# Fitting an antibody to Nse1

An arginine, flanked by a cysteine and a glutamate, sits in a loop of non-structural maintenance of chromosomes element 1 (Nse1) from *Schizosaccharomyces pombe*. The surrounding loops, strands and helices form the site explored here with an antibody Fv.

Target sequence: MEKERQDGLSDKHKFILQYIMCRTAGVDNEQVRELVQEQYGETATVEDVINELNNSLHNFDFKIKRVQDQLDGRLTLHFQNLSGDPVSQMATPYPPVQIELMRKIIEWIMKCDDYQYSLTTLQIQKLSRKEMGLAPSVIESHLHTFERDGWLRQREGIWTFTNHALAELDAYLHNEYESNLYECNACREIVIAGYVCDCGYCLHVYCCKHLAHVNCINCNTPWANATVIGRW

Starting antibody: VH: QVQLQQSGPRLVRPSQTLSLTCAISGDSVSSNTAAWSWIRQSPSRGLEWLGRTYYRSKWYNDYAVSVKSRITVNPDTSRNQFTLQLNSVTPEDTALYYCARDQEYSYGLNYFDYWGQGTLVTVSS VL: QSALTQPASVSGSPGQSITISCTGTSSDVGSYNLVSWYQQHPDKAPKVLLYEVSKRPSGVSSRFSGSKSGNTASLTISGLQAEDQADYHCSSYAGSSTYVFGGGTKLTVL

Here is the predicted structure of the unmutated complex.
């Protein structure tokens, strides 16, 4: 892609950047692709524009990360702040008790039994009462806030990380929870929805479906017999 | 526009190490949307993927089984390039060597959209 | 030898359709929908035609199509033209983050 001649980013690059920044919970890759083609022409790619933006953003400790959904493979783009503590960056507008609750929820999700990487509302309420002394109604209010702000998602009262939270927390989770992590052998990203074979070979739900493989390539055990990661 | 420019010696003696370099312009070797491969081509074997290096939270390497014991692919972020080292070469390693960008989006897709110009390396006494 | 089997050569007349096969194993072509095809003219690097069995990158003619059945992938070129005379290579993901290529097929346009 040809860069327009200006000191720093072109006006078109700035427009794309602002579009992504204004959508803090992430933006659909296809929406950005359409915008890129509108601004730069039919041969322009999201990859080239994002790479050029990231070259400039690196100097300010910012980055745009493309994230694949672990279930359906849908791609989204996420604007990230790379400076400081990721949990504090996520929770900057929150009072100290909500910041501590977020740290605990991360811990509880990462240390779940039975590969669930998710918690029910009741589990969060019980753990927070036990470990933090918080009332159940307070927890419901905080979970609603975390959902509204795009850090947690839930389905029928089962809570886990959003794709945005996974992108923001990537380094933190690797540093603090290395022994509790699974990484996809196809794409090397953290797995909270997927399969793990007894031999340790692990795939996202989408990566497994995309590869169309019946048996684990490492030990030849059927994926139908593998341990399911996550509740999806 | 992404361009890959290769360099390195064209003649290597048996048992020595083949070393090639691929300089990248228009992209970064540490791009989290790409991987950087070496592929060779000979009349007897056709195209043969050798290995790659890429960055996804940390650096990874993947190598073809046929060369895994002899190959190293390293990034050089300061020069925005990556290198191939193939140890203990024999005349069977004589081939046209290409570097290529793997058009992947972190998910194991394997098509190579930008290729270097090719370097014919002869392994001979 | 190459990991995937292609015919050494195929030929066709302008306007005809031809098909090039790429046969692997249950551990590569048979297990993954990650087959790609490349066109290579003399003294040039390969250029991708198809990926993920049948998807075309931007700028590739719809005359090129792909399919897979069992352990065999196929490239079909319809409306054969003189400039289609080239070598054609298939590749497949082979697990454990590795790739394999076929031996190549020389297409002659008569």
């Amino acid at each position: 892609m040809e860069k327009e001649r200006q000191d720093g980013l072109s006006d078109k690059h700035k427009f794309i950047l602002q579009y992504i920044m204004c959508r803090t919970a992430g933006v659909d890759n296809e929406q950005v692709r359409e915008l890129v083609q509108e601004q730069y022409g039919e041969t322009a790619t999201v990859e080239d524009v994002i790479n050029e933006l990231n070259n400039s953003l690196h100097n300010f400790d910012f980055k745009i990360k493309r994230v694949q959904d672990q279930l359906d493979g849908r791609l989204t783009l996420h604007f990230q702040n790379l400076s400081g503590d990721p949990v504090s960056q996520m929770a900057t507008p929150y009072p100290p008790v909500q910041i501590e609750l977020m740290r605990k929820i991360i811990e509880w999700i990462m240390k779940c039994d039975d590969y669930q990487y998710s918690l029910t509302t009741l589990q969060i309420q019980k753990l927070s009462r036990k470990e933090m002394g918080l009332a159940p109604s307070v927890i419901e209010s905080h979970l609603h806030t975390f959902e509204r702000d795009g850090w947690l998602r839930q389905r029928e009262g089962i809570w886990t990380f959003t794709n945005h939270a996974l992108a923001e927390l990537d380094a933190y989770l690797h540093n603090e929870y290395e022994s509790n992590l699974y990484e996809c052998n196809a794409c090397r990203e953290i797995v909270i929805a997927g399969y793990v074979c007894d031999c340790g070979y692990c795939l996202h739900v989408y990566c497994c479906k995309h590869l169309a493989h019946v048996n684990c390539i490492n030990c030849n055990t059927p994926w139908a017999n593998a341990t399911v990661i996550g509740r999806w | 526009q992404v361009q890959l420019q290769q360099s390195g010696p064209r003649l290597v003696r048996p048992s020595q190490t083949l070393s090639l370099t691929c300089a990248i312009s228009g992209d970064s070797v540490s791009s989290n949307t790409a991987a950087w491969s070496w592929i060779r081509q000979s009349p007897s074997r056709g195209l043969e993927w050798l290995g790659r290096t890429y960055y996804r939270s940390k650096w990874y390497n993947d190598y073809a089984v046929s060369v895994k014991s002899r190959i190293t692919v390293n990034p050089d972020t300061s020069r925005n390039q990556f290198t191939l080292q193939l140890n203990s070469v024999t005349p069977e390693d004589t081939a046209l060597y290409y570097c290529a960008r793997d058009q992947e989006y972190s998910y194991g897709l394997n098509y190579f959209d930008y290729w270097g110009q090719g370097t014919l390396v002869t392994v001979s006494s | 030898q190459s990991a995937l089997t292609q015919p050494a050569s195929v030929s066709g007349s302008p306007g005809q359709s031809i098909t090039i096969s790429c046969t692997g194993t249950s551990s590569d072509v048979g297990s993954y929908n990650l087959v790609s095809w490349y066109q290579q003219h003399p003294d040039k690097a390969p250029k991708v035609l198809l990926y993920e069995v049948s998807k075309r990158p931007s700028g590739v003619s719809s005359r090129f199509s792909g399919s897979k059945s069992g352990n065999t992938a196929s490239l079909t070129i319809s409306g054969l033209q003189a400039e289609d005379q080239a070598d054609y290579h298939c590749s497949s993901y082979a697990g454990s983050s590795t790739y394999v290529f076929g031996g190549g097929t020389k297409l002659t346009v008569l």

All structures and outcomes below are computed from predicted interfaces, not measured. Antibody residues are labelled heavy or light, and numbering runs sequentially along each chain. Each variant builds on the reference, the best design so far. Initially that is the starting antibody, which has no reliable placement on Nse1.

## Variant 1

Heavy S106->V + heavy Y107->S + light Y32->W is expected to make no difference. CDR-H3 gains a branched side chain and loses a ring, while CDR-L1 gets a larger aromatic. The antibody still has no dependable pose, so the reference stays.

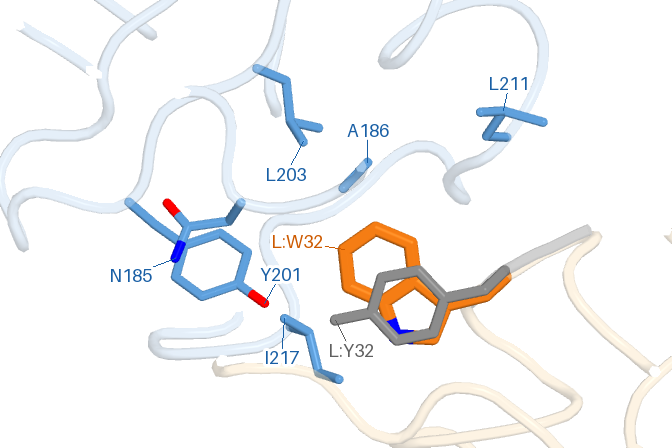
Light Y32->W near Nse1 L203, L211 and I217, with the old binder overlaid on the new pose, the old side chain gray, the new one orange and target residues blue. Dashes in these pictures mark polar contacts in a single prediction; the text follows the consensus of the predictions, so the two can differ.

## Variant 2

With heavy S57->Y + heavy Y107->W, the prediction remains just as poor. Extra aromatic surface in CDR-H2 and CDR-H3 does not settle the antibody, and both substitutions are dropped.

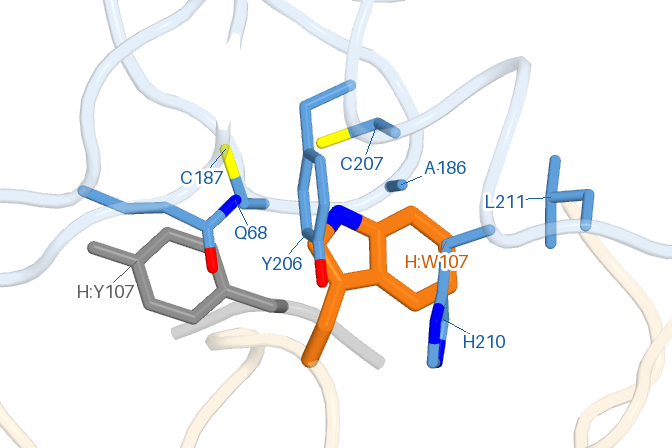
Heavy Y107->W with Nse1 Q68, Y206 and C207.

## Variant 3

Heavy Y107->I alone is expected to neither help nor hurt. Trading this CDR-H3 ring for a branched hydrocarbon leaves the placement uncertain, so the tyrosine stays.

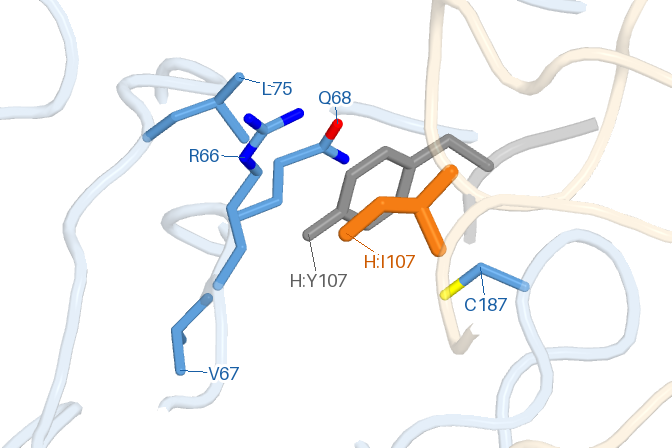
Heavy Y107->I beside Nse1 R66, Q68 and L75.

## Variant 4

No gain is expected from light L34->Y + light S97->Y. Tyrosines in CDR-L1 and CDR-L3 could offer both packing and hydrogen bonds, but no trustworthy interface emerges and neither is kept.

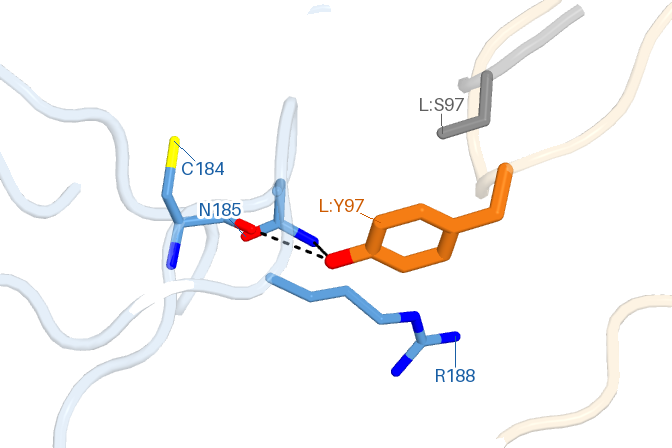
Light S97->Y near Nse1 C184, N185 and R188.

## Variant 5

Heavy N32->D + heavy S57->Y + heavy E104->Q is expected to fare equally poorly, yet it becomes the reference. CDR-H1 gains a negative charge, CDR-H2 gains a ring and CDR-H3 loses a negative charge. All three carry forward, though there are still no reliable contacts to judge them by.

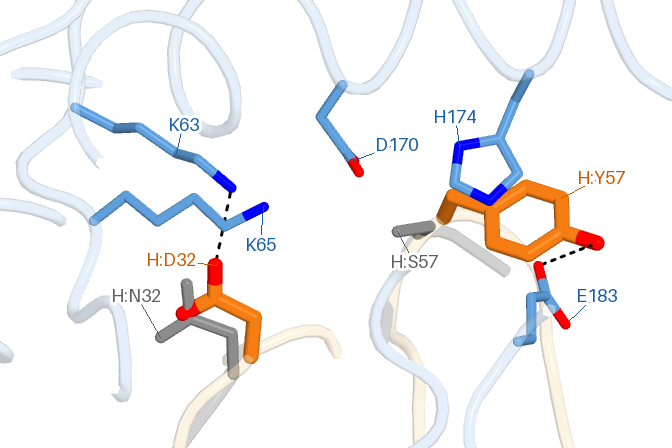
Heavy S57->Y and heavy N32->D with Nse1 K63, K65 and H174.

## Variant 6

Heavy S106->G leaves the prediction about where it was. Glycine can make CDR-H3 more flexible, but the pose remains unresolved and the serine is retained.

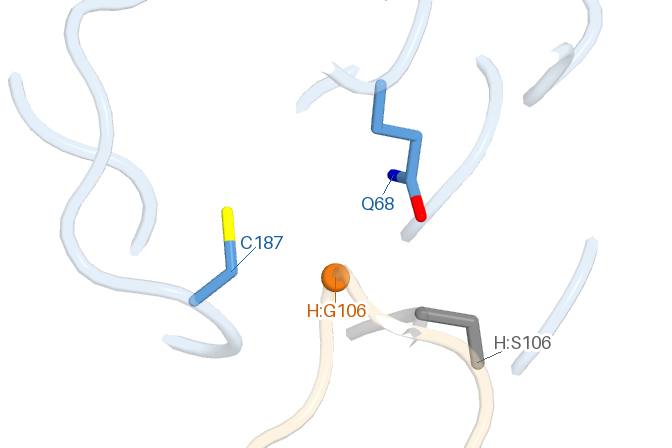
Heavy S106->G near Nse1 Q68 and C187, with the old binder overlaid on the new pose.

## Variant 7

Heavy N110->Y + light Y32->W is expected to help greatly and becomes the reference. The antibody now has a credible pose. In CDR-L1, light W32 rests against Nse1 L203, L211 and I217, a hydrophobic patch that plausibly suits tryptophan's broad ring system. Heavy Y110, in CDR-H3, only grazes Nse1 A186.

It is tempting to credit the tryptophan, but it also appears in variant 1 without benefit. It may need heavy Y110, the substitutions from variant 5 or the CDR-H3 residues that variant 1 replaces. The gain belongs to the pair in this background.

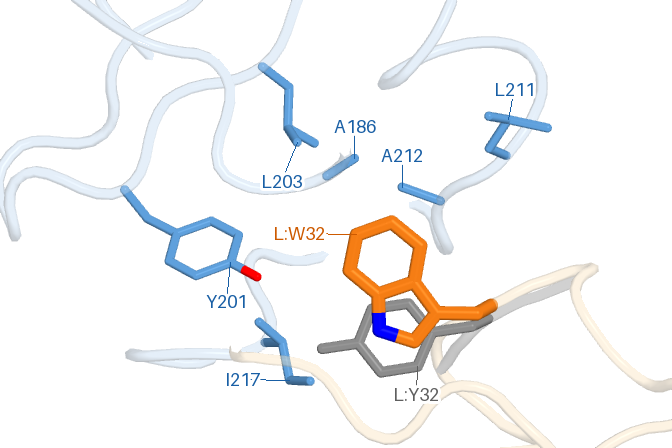
Light Y32->W with Nse1 L203, L211 and I217, the old binder superimposed on the new pose.

## Variant 8

Light S31->W is expected to hurt badly. The original CDR-L1 serine lies against Nse1 I217, and with tryptophan there the antibody loses its defined pose. A second bulky ring beside light W32 probably has too little room, so the serine stays.

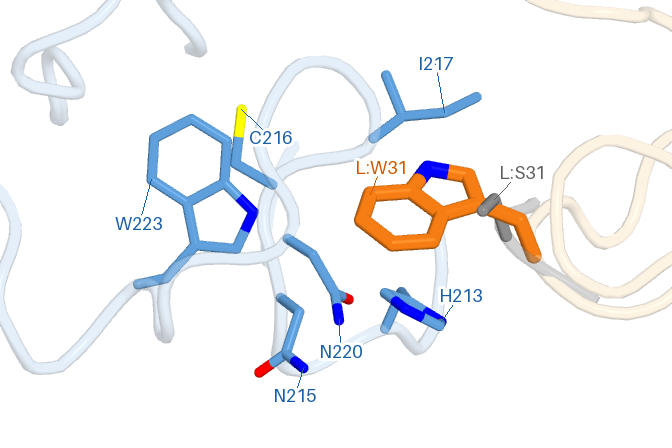
Light S31->W among Nse1 H213, I217 and W223.

## Variant 9

Little change is expected from heavy Q103->Y + light K55->N. In CDR-H3, heavy Q103 only brushes Nse1 E47, whereas the tyrosine packs against it and hydrogen-bonds to Nse1 R66. Light position 55, in CDR-L2, makes no lasting contact with either side chain.

Elsewhere, heavy Y107 reaches Nse1 V67, heavy L109 meets Nse1 H210 and light S31 hydrogen-bonds to Nse1 H213, but light W32 leaves Nse1 L203. These changes may offset one another, and the reference stands.

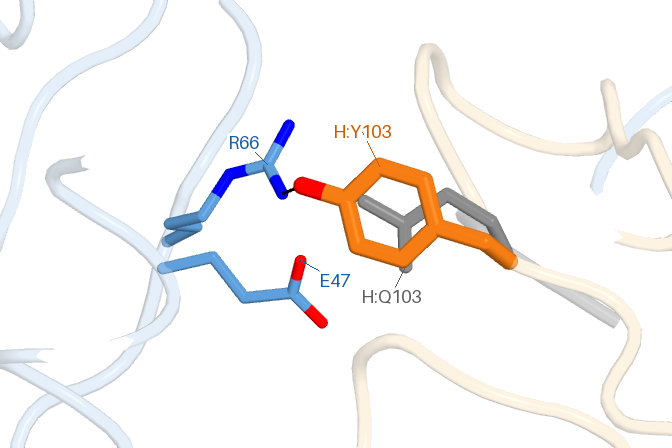
Heavy Q103->Y with Nse1 E47 and R66.

## Variant 10

Heavy D102->G + light L34->Y is expected to be roughly neutral. Heavy position 102, in CDR-H3, has no steady partner before or after. In CDR-L1, the tyrosine reaches Nse1 L211, where the leucine had no consistent contact.

The pose also shifts. Heavy R56 and L109 settle against Nse1 R188 and L211, respectively, and heavy Y57 hydrogen-bonds to Nse1 N175. Nse1 E47 is relieved of the like charge of heavy D113 but loses its salt bridge to heavy R101, and light W32 again leaves Nse1 L203. This looks like an even trade, and neither substitution is kept.

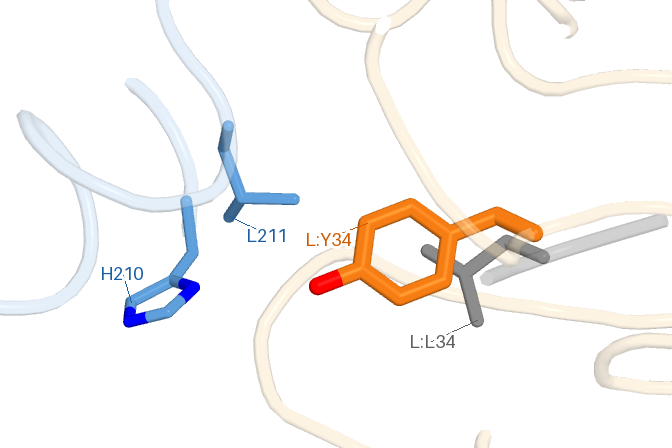
Light L34->Y beside Nse1 H210 and L211, with the old binder overlaid on the new pose.

## Variant 11

Heavy Q103->Y + light G95->T is expected to help, making it the new reference. Where the glutamine skimmed Nse1 E47, heavy Y103 both packs and hydrogen-bonds. In CDR-L3, light G95 made glancing contact with Nse1 Y201 and I217, while threonine sits against that isoleucine, plausibly using its methyl group.

Heavy R56 also gains contact with Nse1 R188, and heavy Y105 hydrogen-bonds to Nse1 N29 and leans on Nse1 R66. Since heavy Y103 brings no net gain in variant 9, the threonine may matter, but neither substitution is tested alone.

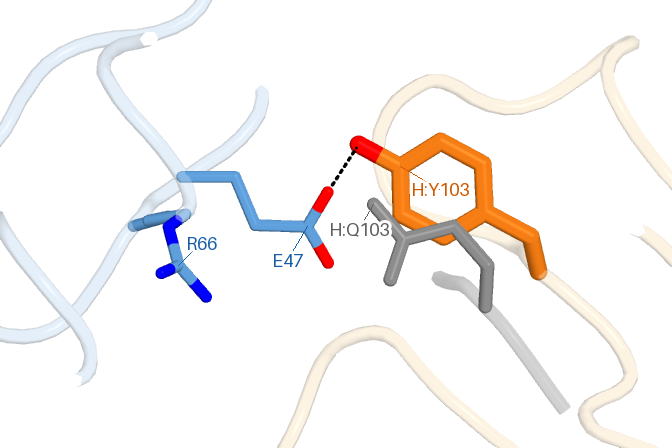
Heavy Q103->Y next to Nse1 E47 and R66.

## Variant 12

Heavy D62->Y + heavy Y107->S + heavy L109->S is expected to hurt severely and is discarded. In the reference, the framework residue heavy D62 forms a salt bridge with Nse1 R188. In CDR-H3, heavy Y107 lies against Nse1 Q68, Y206 and C207, while heavy L109 has no stable contact. The variant cannot be placed reliably. Losing the charge, the ring or support for the loop could each contribute.

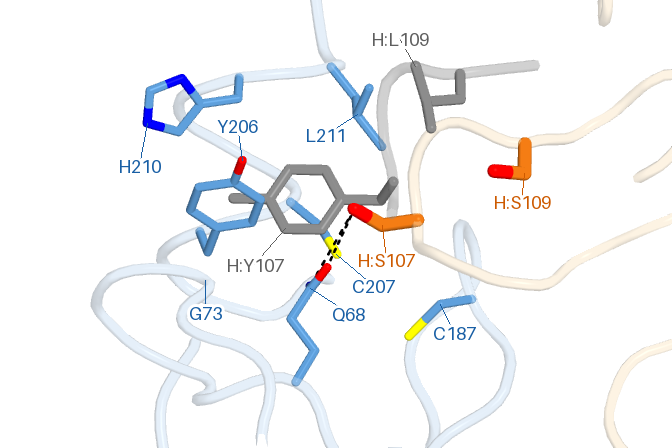
Heavy Y107->S and heavy L109->S with Nse1 Q68, Y206, C207 and H210.

## Variant 13

On its own, heavy D62->Y is expected to hurt greatly, so the aspartate stays. Bulky, neutral tyrosine cannot reproduce the salt bridge to Nse1 R188, a likely reason the pose dissolves. This substitution could account for variant 12 by itself, leaving the effect of those serines unknown.

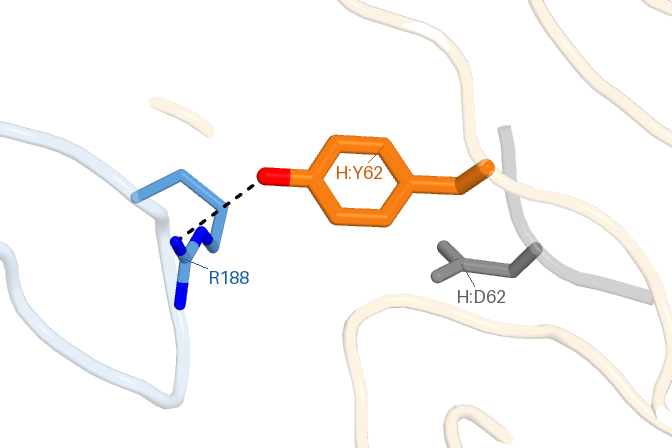
Heavy D62->Y with Nse1 R188.

## Variant 14

Together, heavy R56->Y + light W32->S are expected to hurt substantially, and the reference holds. Beforehand, heavy R56 in CDR-H2 lies against Nse1 R188, and light W32 covers Nse1 L203, H210, L211 and I217. Afterward, no convincing pose remains. Serine is probably too small for that patch, although the CDR-H2 substitution may share the blame.

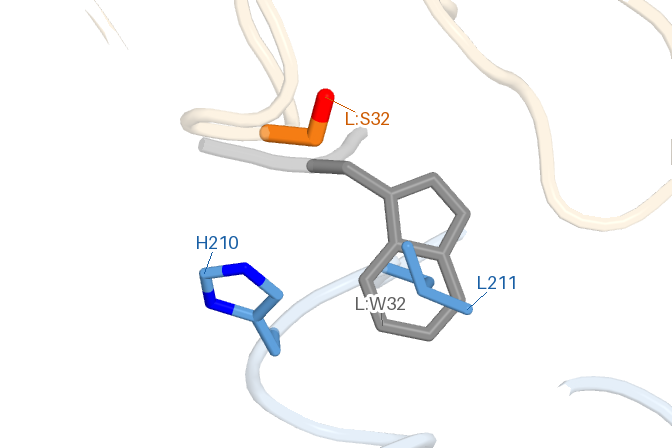
Light W32->S near Nse1 H210 and L211, with the old binder overlaid on the new pose.

## What Nse1 wants from a binder

The best design overall is variant 11: VH: QVQLQQSGPRLVRPSQTLSLTCAISGDSVSSDTAAWSWIRQSPSRGLEWLGRTYYRYKWYNDYAVSVKSRITVNPDTSRNQFTLQLNSVTPEDTALYYCARDYQYSYGLYYFDYWGQGTLVTVSS VL: QSALTQPASVSGSPGQSITISCTGTSSDVGSWNLVSWYQQHPDKAPKVLLYEVSKRPSGVSSRFSGSKSGNTASLTISGLQAEDQADYHCSSYATSSTYVFGGGTKLTVL

It carries heavy N32->D + heavy S57->Y + heavy Q103->Y + heavy E104->Q + heavy N110->Y + light Y32->W + light G95->T. It is predicted to be far better than the start, with moderate confidence in the interface.

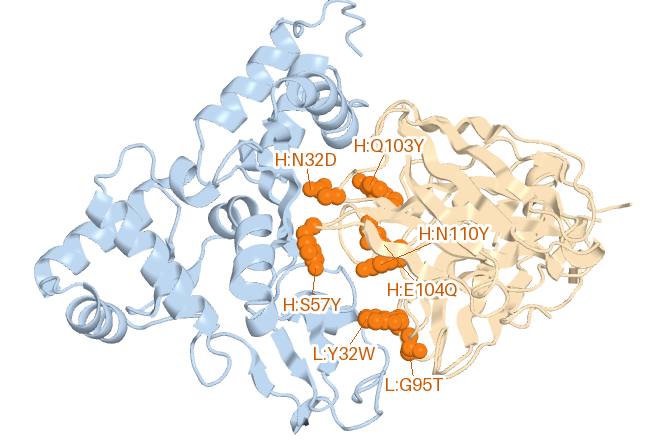
The final complex, with Nse1 pale blue, the antibody pale orange and side chains that differ from the start as orange spheres.

The predictions favor a large aromatic at light 32 over Nse1 L203, L211 and I217, accompanied by a small residue at light 31 and threonine at light 95. They also favor an acid at heavy 62 facing Nse1 R188, with heavy Y54, R56 and Y60 gathered around the same arginine.

The preferred model pairs heavy D32 with Nse1 K63 and heavy R101 with Nse1 E47 in salt bridges. Tyrosines at heavy 103, 105, 107 and 110 supply packing or hydrogen bonds, though the separate value of these contacts is unresolved.

The predictions argue against crowding light 31 with tryptophan or replacing heavy D62 with tyrosine. Shrinking light W32 also looks risky, although it is tested only alongside the loss of heavy R56.